User: A tryptophan sits in a loop of my target, the ENTH domain of Epsin-1 from Schizosaccharomyces pombe. How does my nanobody meet it?

Target: NFSKGYTDTQIKVRNATTNDSWGPSGTAMAEIAELTYDQNEMLEVMDIIDRRLNDKGKNWRHVFKSLSLLEYCLHNGSENVVRWAKDNIYIITTLREFVYVDDNGHDQGQNVRTKAKEITSLLEDEHALKEAR

Starting nanobody: QVQLQESGGGLVQAGGSLRLSCTTSGRTLIGFAISWFRQAPGEEREFVGAIDVLLGSTYYADSVKGRFTISRDNAKNTFYLQMNSLKTEDTAVYYCAANDDPRYYKDPDKYDYWGQGTQVTVSS

Folding the sequences together gives this model.
């Protein structure tokens, strides 16, 4: 079986949502947000975000960074990102219950839960979203 | 495009506390490291601590670990350096700085945006 390789856009999103202890650069997130203005590129961005939002446990940084990138694109990207997020809001609302405690006893799932609550609130308040944009 | 302004410096007795503020404007700092550096007369700038704005992770130089804490105000574009158990060795001009690549949070040469500095003087 051959595996398909990732496109350049998918690679950019994967590089912005790694398990690395440091976050993606502002430049990297701005490039991704700009890509969302092209419909085909936006779908590639959302494909990787969707996949990483479904990660669990020790990959909490994939989830957290994908939520954070989604939030960035909700502010700085295409309105089609807003439409995607509203159509898929159940993925985000489910993450308000994400649980992961690391080997040092730190509740890293709290990072994910807090971000999910913030994004859900933004998407449910049309006036707040309009003001943020 | 990023503007940084420090405040809160002053004279404090050894063992005391002081909180510095770094107010930012111009653009979003998501994806930046915001750091504090300090410089005593005749010395090189020294890394004090940093926060990864996206992740909220904080990092500290060994000389201040346990005494200094970086935080941010969720409602404002302001970052804080809480300095406790101050020593005369902490006397310096303190700068906040912003770097668009959090990987290099310790390296002053990677910071493109700097405040003008605020003096902290710790008397014995």

Advisor: All structures and binding outcomes here are computed predictions, not measurements. With each chain numbered sequentially, not by antibody convention, that tryptophan is target W22. Binder L55 in CDR2 and R103 in CDR3 rest against it, while binder G31, D52 and D100 hydrogen-bond to the target backbone nearby. Each trial alters the best binder so far, called the reference.

User: What do L54I, L55M, S57T and Y104R do to affinity?

Advisor: They raise predicted affinity greatly, making this the reference. Binder M55 keeps leucine's contacts with target W22, G23, F64 and K65 and adds W60 and R61, perhaps through its longer reach. Binder I54 trades target S68 for M29, and binder K76 gains a salt bridge to target E118. The other substitutions make little contact, but none can be credited alone.

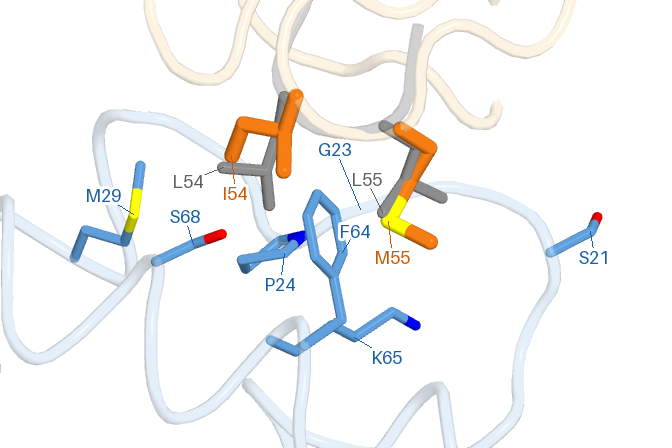
L55M and L54I near target P24, M29 and F64, with old side chains gray, new ones orange and target residues blue. Throughout, dashed lines are the polar contacts of just the one model drawn; the text counts only contacts that most of the models share.

User: Is I54S with P102S an upgrade?

Advisor: No, a large predicted downgrade, with no reliable placement. Binder I54 lay against target P24 and M29, and binder P102 against target W22 and S25. Small, polar serines probably cover these poorly.

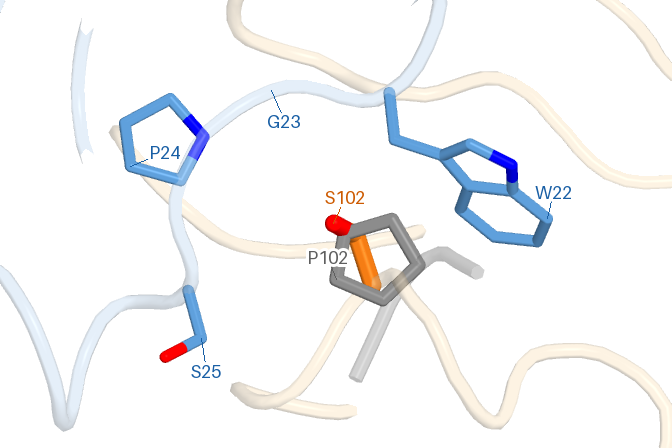
P102S beside target W22 and S25.

User: Does the I54F, D100T, P102I variant lose or gain affinity?

Advisor: It is predicted to lose affinity. Binder F54 touches more of the target, but T100 drops aspartate's hydrogen bonds to target G26 and T27. Binder G31's backbone bond and K76's salt bridge also go. Extra packing apparently cannot compensate.

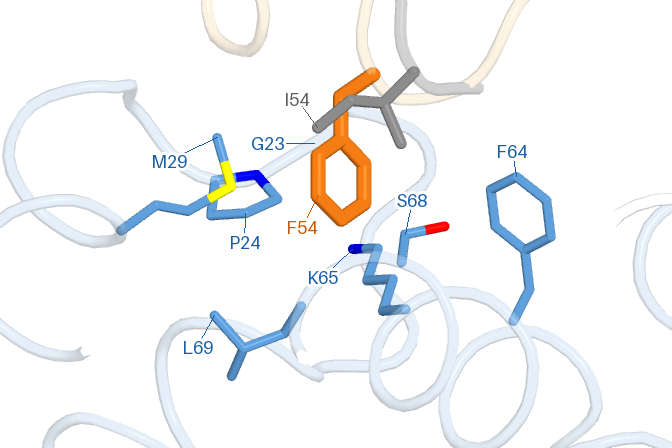
I54F among target P24, M29, K65 and S68.

User: Is I30T, I51F, M55S worse or better than the reference?

Advisor: Far worse in the prediction, with no dependable pose. Serine likely cannot span target W22 to F64 as binder M55 did, though the other substitutions may contribute.

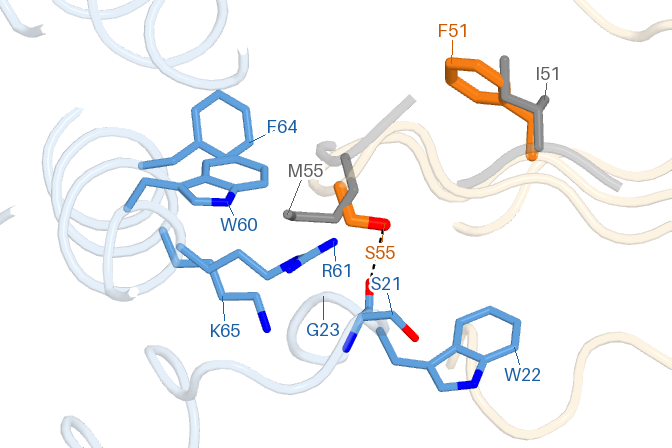
M55S and I51F near target W22, W60 and F64.

User: How do G31N and D52L affect affinity?

Advisor: They sharply reduce expected affinity, leaving the placement uncertain. Binder G31 and D52 bonded to the backbone of target G26 and G23, respectively. Leucine's side chain cannot hydrogen-bond, and asparagine may crowd glycine's close approach.

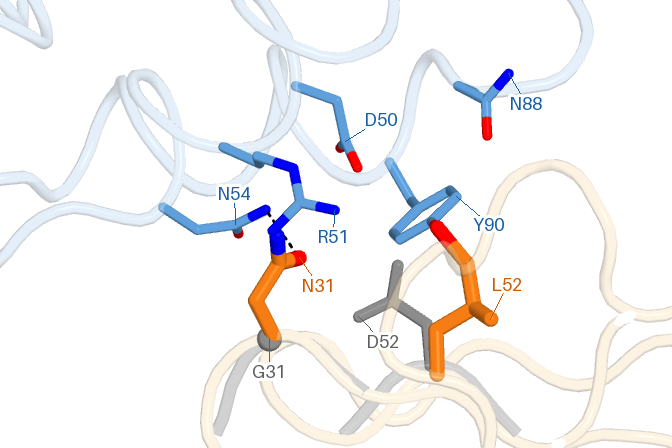
G31N and D52L near target D50, R51 and Y90, with the old binder overlaid on the new pose.

User: Are I54M, M55I and P102L an upgrade?

Advisor: No, a steep computed downgrade, without a settled pose. The side chains that faced target W22 and P24 stay nonpolar, suggesting that shape matters as well as greasiness.

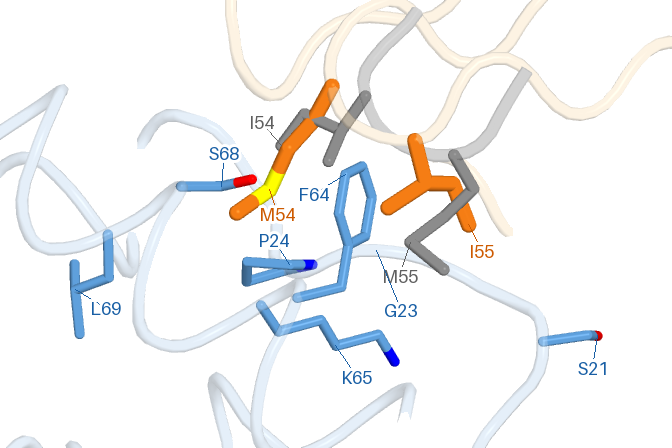
M55I and I54M near target P24, F64 and K65.

User: Is affinity lost or gained with I54D, M55L, D100E and R104K?

Advisor: Much is lost, as modelled. Binder D54 bonds to target S68 and K115 but leaves P24 and M29. Binder L55 covers less than methionine, and E100 holds target G26 only through its backbone, losing T27. Keeping the charge there seems insufficient.

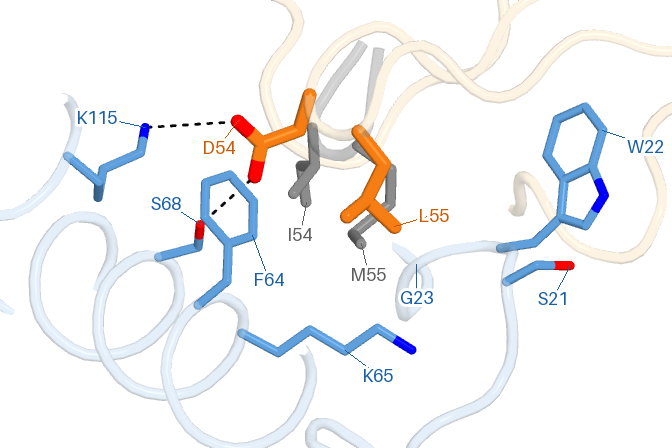
M55L and I54D near target W22, F64, S68 and K115.

User: Does I30L, M55R, D100Q bind worse or better?

Advisor: Far worse by prediction, and its position is unresolved. Arginine may be repelled by target R61 and K65, which binder M55 touched, while glutamine removes the carboxylate that held target G26 and T27.

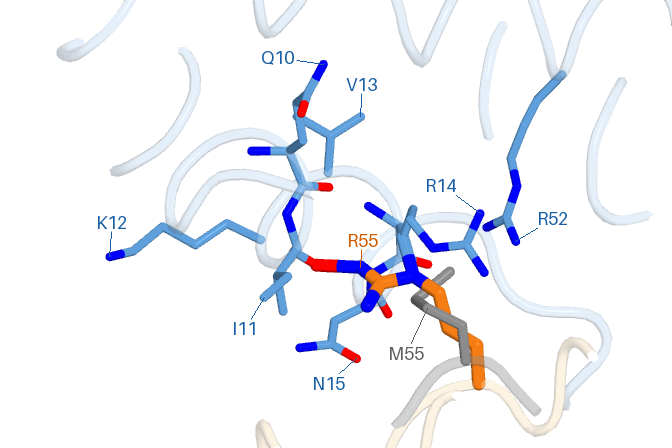
M55R near target Q10, R14 and R52, with the old binder overlaid on the new pose.

User: What do G31S, T57Y, P102Y and Y105T do to affinity?

Advisor: They reduce predicted affinity greatly. Binder P102 and Y105 both leaned on target W22, so its enclosure may be disrupted, but no trustworthy pose confirms that.

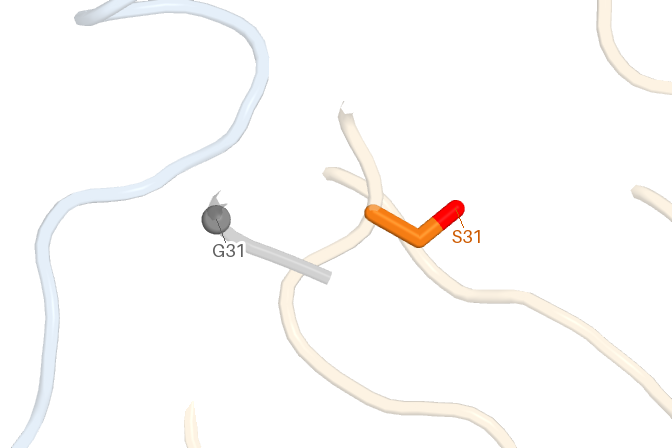
G31S, with the old binder overlaid on the new pose and no target residue close enough to draw.

User: Is I30K, R103S, Y105R an upgrade?

Advisor: No, a predicted sideways move, so the reference stays. Binder K30 exchanges packing on target M29 for a salt bridge with E71, but nears the target's like-charged K115, possibly cancelling the benefit. Binder S103 still touches target W22, which the new arginine only grazes.

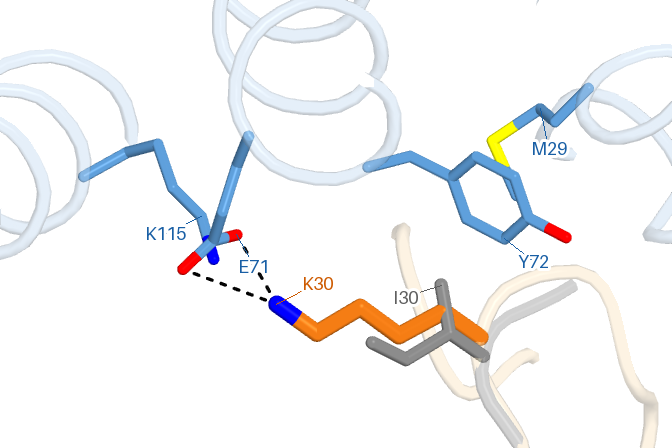
I30K among target M29, E71, Y72 and K115.

User: Does the I30F, I34M, M55L, D100E variant lose or gain affinity?

Advisor: It loses heavily in the computation and finds no clear placement. M55L and D100E recur from an earlier losing trial, suggesting weaker packing or hydrogen bonding, though neither is isolated.

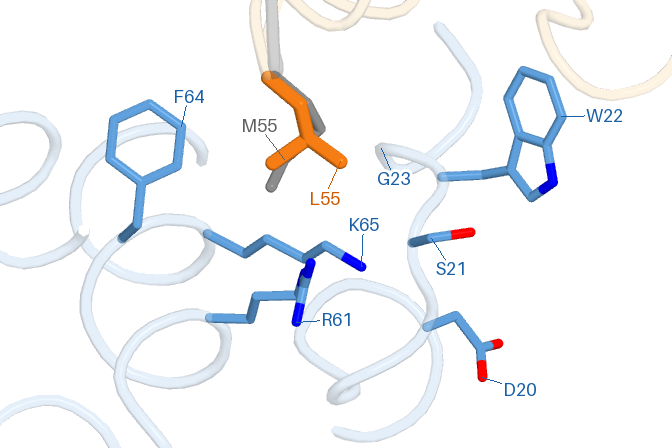
M55L near target W22, R61 and F64.

User: Is D52Y with Y105V worse or better at binding?

Advisor: Predicted binding is far worse, with no credible pose. Both original residues touched target W22, and tyrosine may be too bulky where binder D52 reached the backbone of target G23.

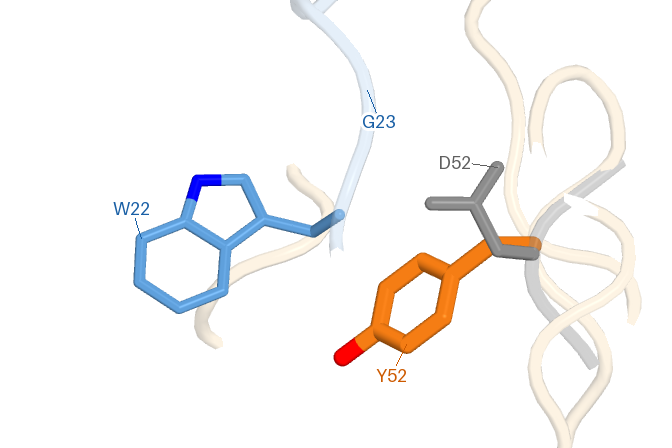
D52Y beside target W22 and G23.

User: How do D52W, M55W, P102N and Y105W change affinity?

Advisor: Expected affinity falls steeply, and the arrangement is uncertain. All these positions bordered target W22, where added tryptophans plausibly lack room.

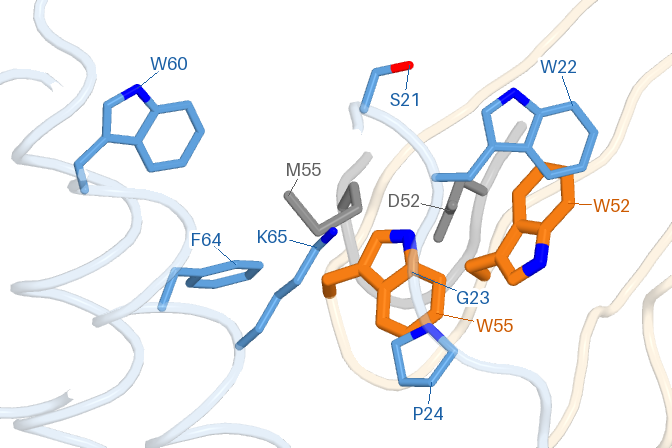
M55W and D52W near target W22, W60 and F64.

User: Is I30M with N99I an upgrade?

Advisor: Yes, a large predicted upgrade, and it becomes the reference. In CDR1, binder M30 leaves target M29 for the helix bearing S68 and Y72, which may suit a longer, flexible side chain. Binder D101 now touches target S25. Binder I99 makes no lasting contact but could shape CDR3, so either substitution may matter.

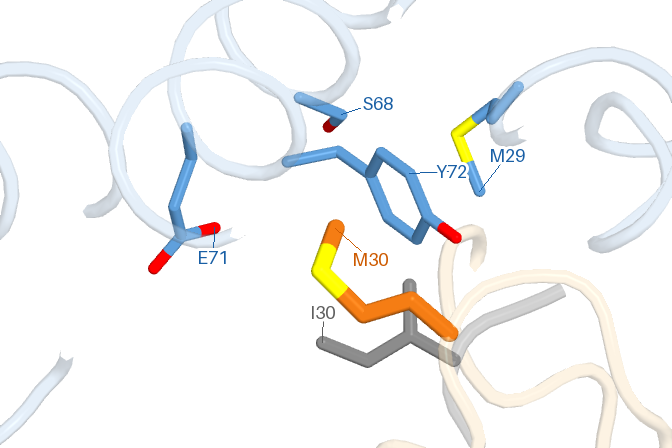
I30M among target M29, S68 and Y72.

User: Do T28S, Y105R and D109E lose or gain affinity?

Advisor: They lose predicted affinity. Binder T28 and M30 had touched target Y72, and binder Y105 and Y59 had touched target W22. Those contacts vanish, along with binder G31's backbone bond. Binder position 109 stays out of contact.

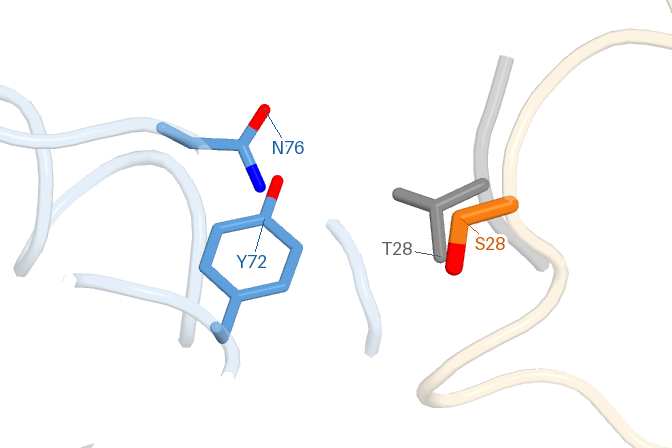
T28S near target Y72 and N76.

User: Is I54L with D112Q worse or better than the reference?

Advisor: Slightly worse, as modelled. Binder L54 shifts from target P24 and M29 to F64 and S68, and binder M55 lets go of target W22. Binder Q112 has no stable contact, so altered branching at 54 is the likelier cause.

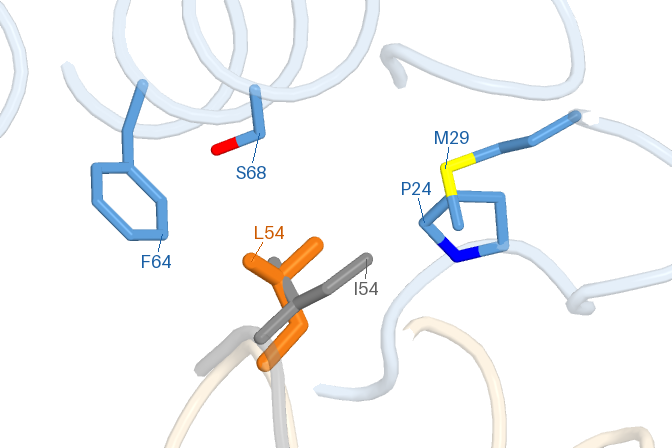
I54L among target P24, M29, F64 and S68.

User: What do R27Y, D52M and D100Y do to affinity?

Advisor: They cut computed affinity severely, leaving no convincing pose. Binder R27 only brushed target Y72, so losing both backbone-binding aspartates probably matters more.

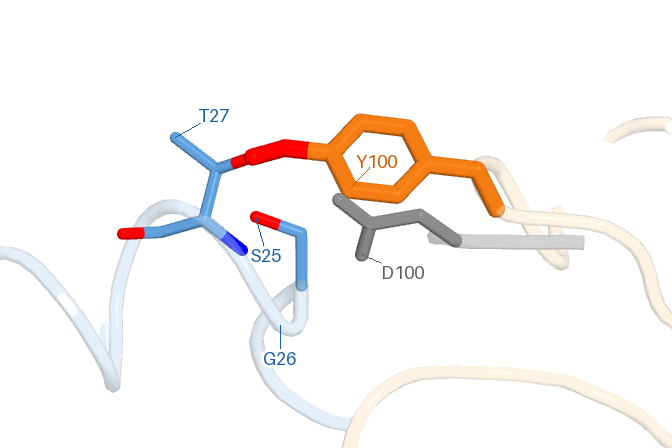
D100Y beside target S25, G26 and T27.

User: Are Y105R, D107E and P108I an upgrade?

Advisor: Yes, a slight predicted upgrade, carried forward as the reference. Binder R105 stays against target W22, while binder T57 and R103 gain hydrogen bonds to the backbone of target S21 and W22, respectively. Binder E107 and I108 make no persistent contact. Y105R also appeared in level and losing trials, so its own effect is unclear.

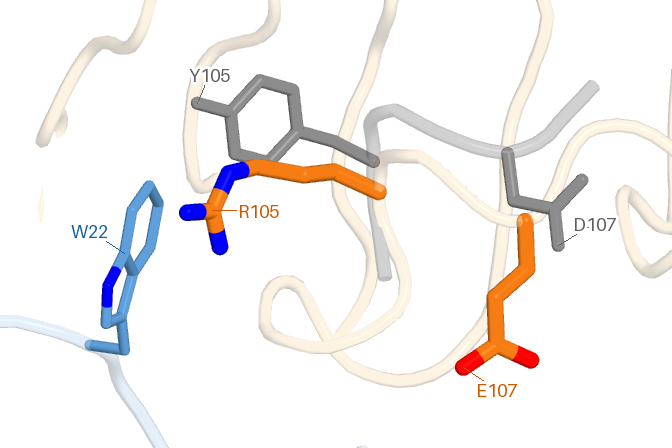
Y105R and D107E with target W22.

User: Does the G31T, D100L, P102T variant lose or gain affinity?

Advisor: It loses a great deal of predicted affinity and has no reliable pose. In the reference, binder G31 and D100 hydrogen-bond to target G26, D100 also holds target T27, and binder P102 rests on target W22. Threonine may crowd the space glycine occupies, and leucine cannot make aspartate's side-chain bonds, so the grip on the target backbone probably suffers.

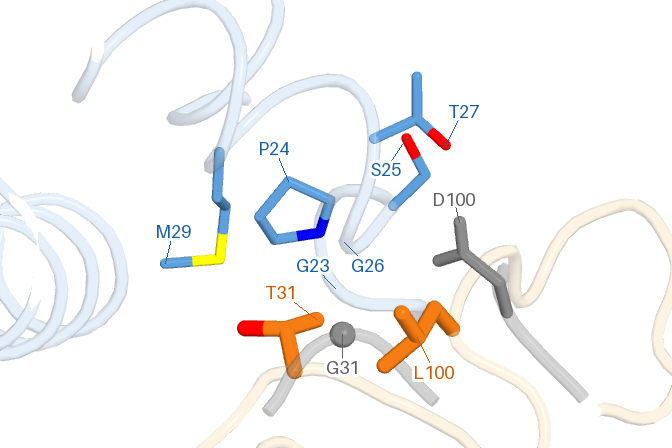
G31T and D100L near target S25, G26 and T27.

User: Which design is best overall?

Advisor: The reference from the Y105R, D107E and P108I trial, predicted to bind far better than the start, with a confidently modelled interface. It carries I30M, L54I, L55M, S57T, N99I, Y104R, Y105R, D107E and P108I.

Final nanobody: QVQLQESGGGLVQAGGSLRLSCTTSGRTLMGFAISWFRQAPGEEREFVGAIDVIMGTTYYADSVKGRFTISRDNAKNTFYLQMNSLKTEDTAVYYCAAIDDPRRRKEIDKYDYWGQGTQVTVSS

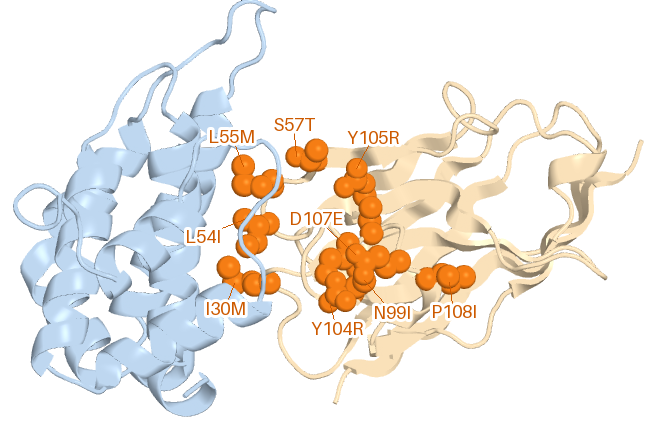
The final complex, with the target pale blue, the binder pale orange and side chains changed from the start as orange spheres.

User: What does this target want from a binder?

Advisor: The predictions favor surrounding target W22, here with binder D52, M55, T57, Y59, P102, R103 and R105, with R103 also forming a salt bridge to target D20. They favor gripping the adjacent backbone through glycine at binder 31 and short aspartates at 52 and 100. Target G26 and T27 begin a helix, where exposed backbone amides generally welcome a carboxylate.

For packing, they favor methionine at binder 55, reaching target W60 and F64, isoleucine at binder 54 against target P24 and M29, and methionine at binder 30 against target S68 and Y72.

They disfavor enlarging binder G31, replacing its D52, D100 or P102, and putting polar or bulky aromatic side chains at 54 or 55. Because the substitutions always come in groups, each preference remains an inference.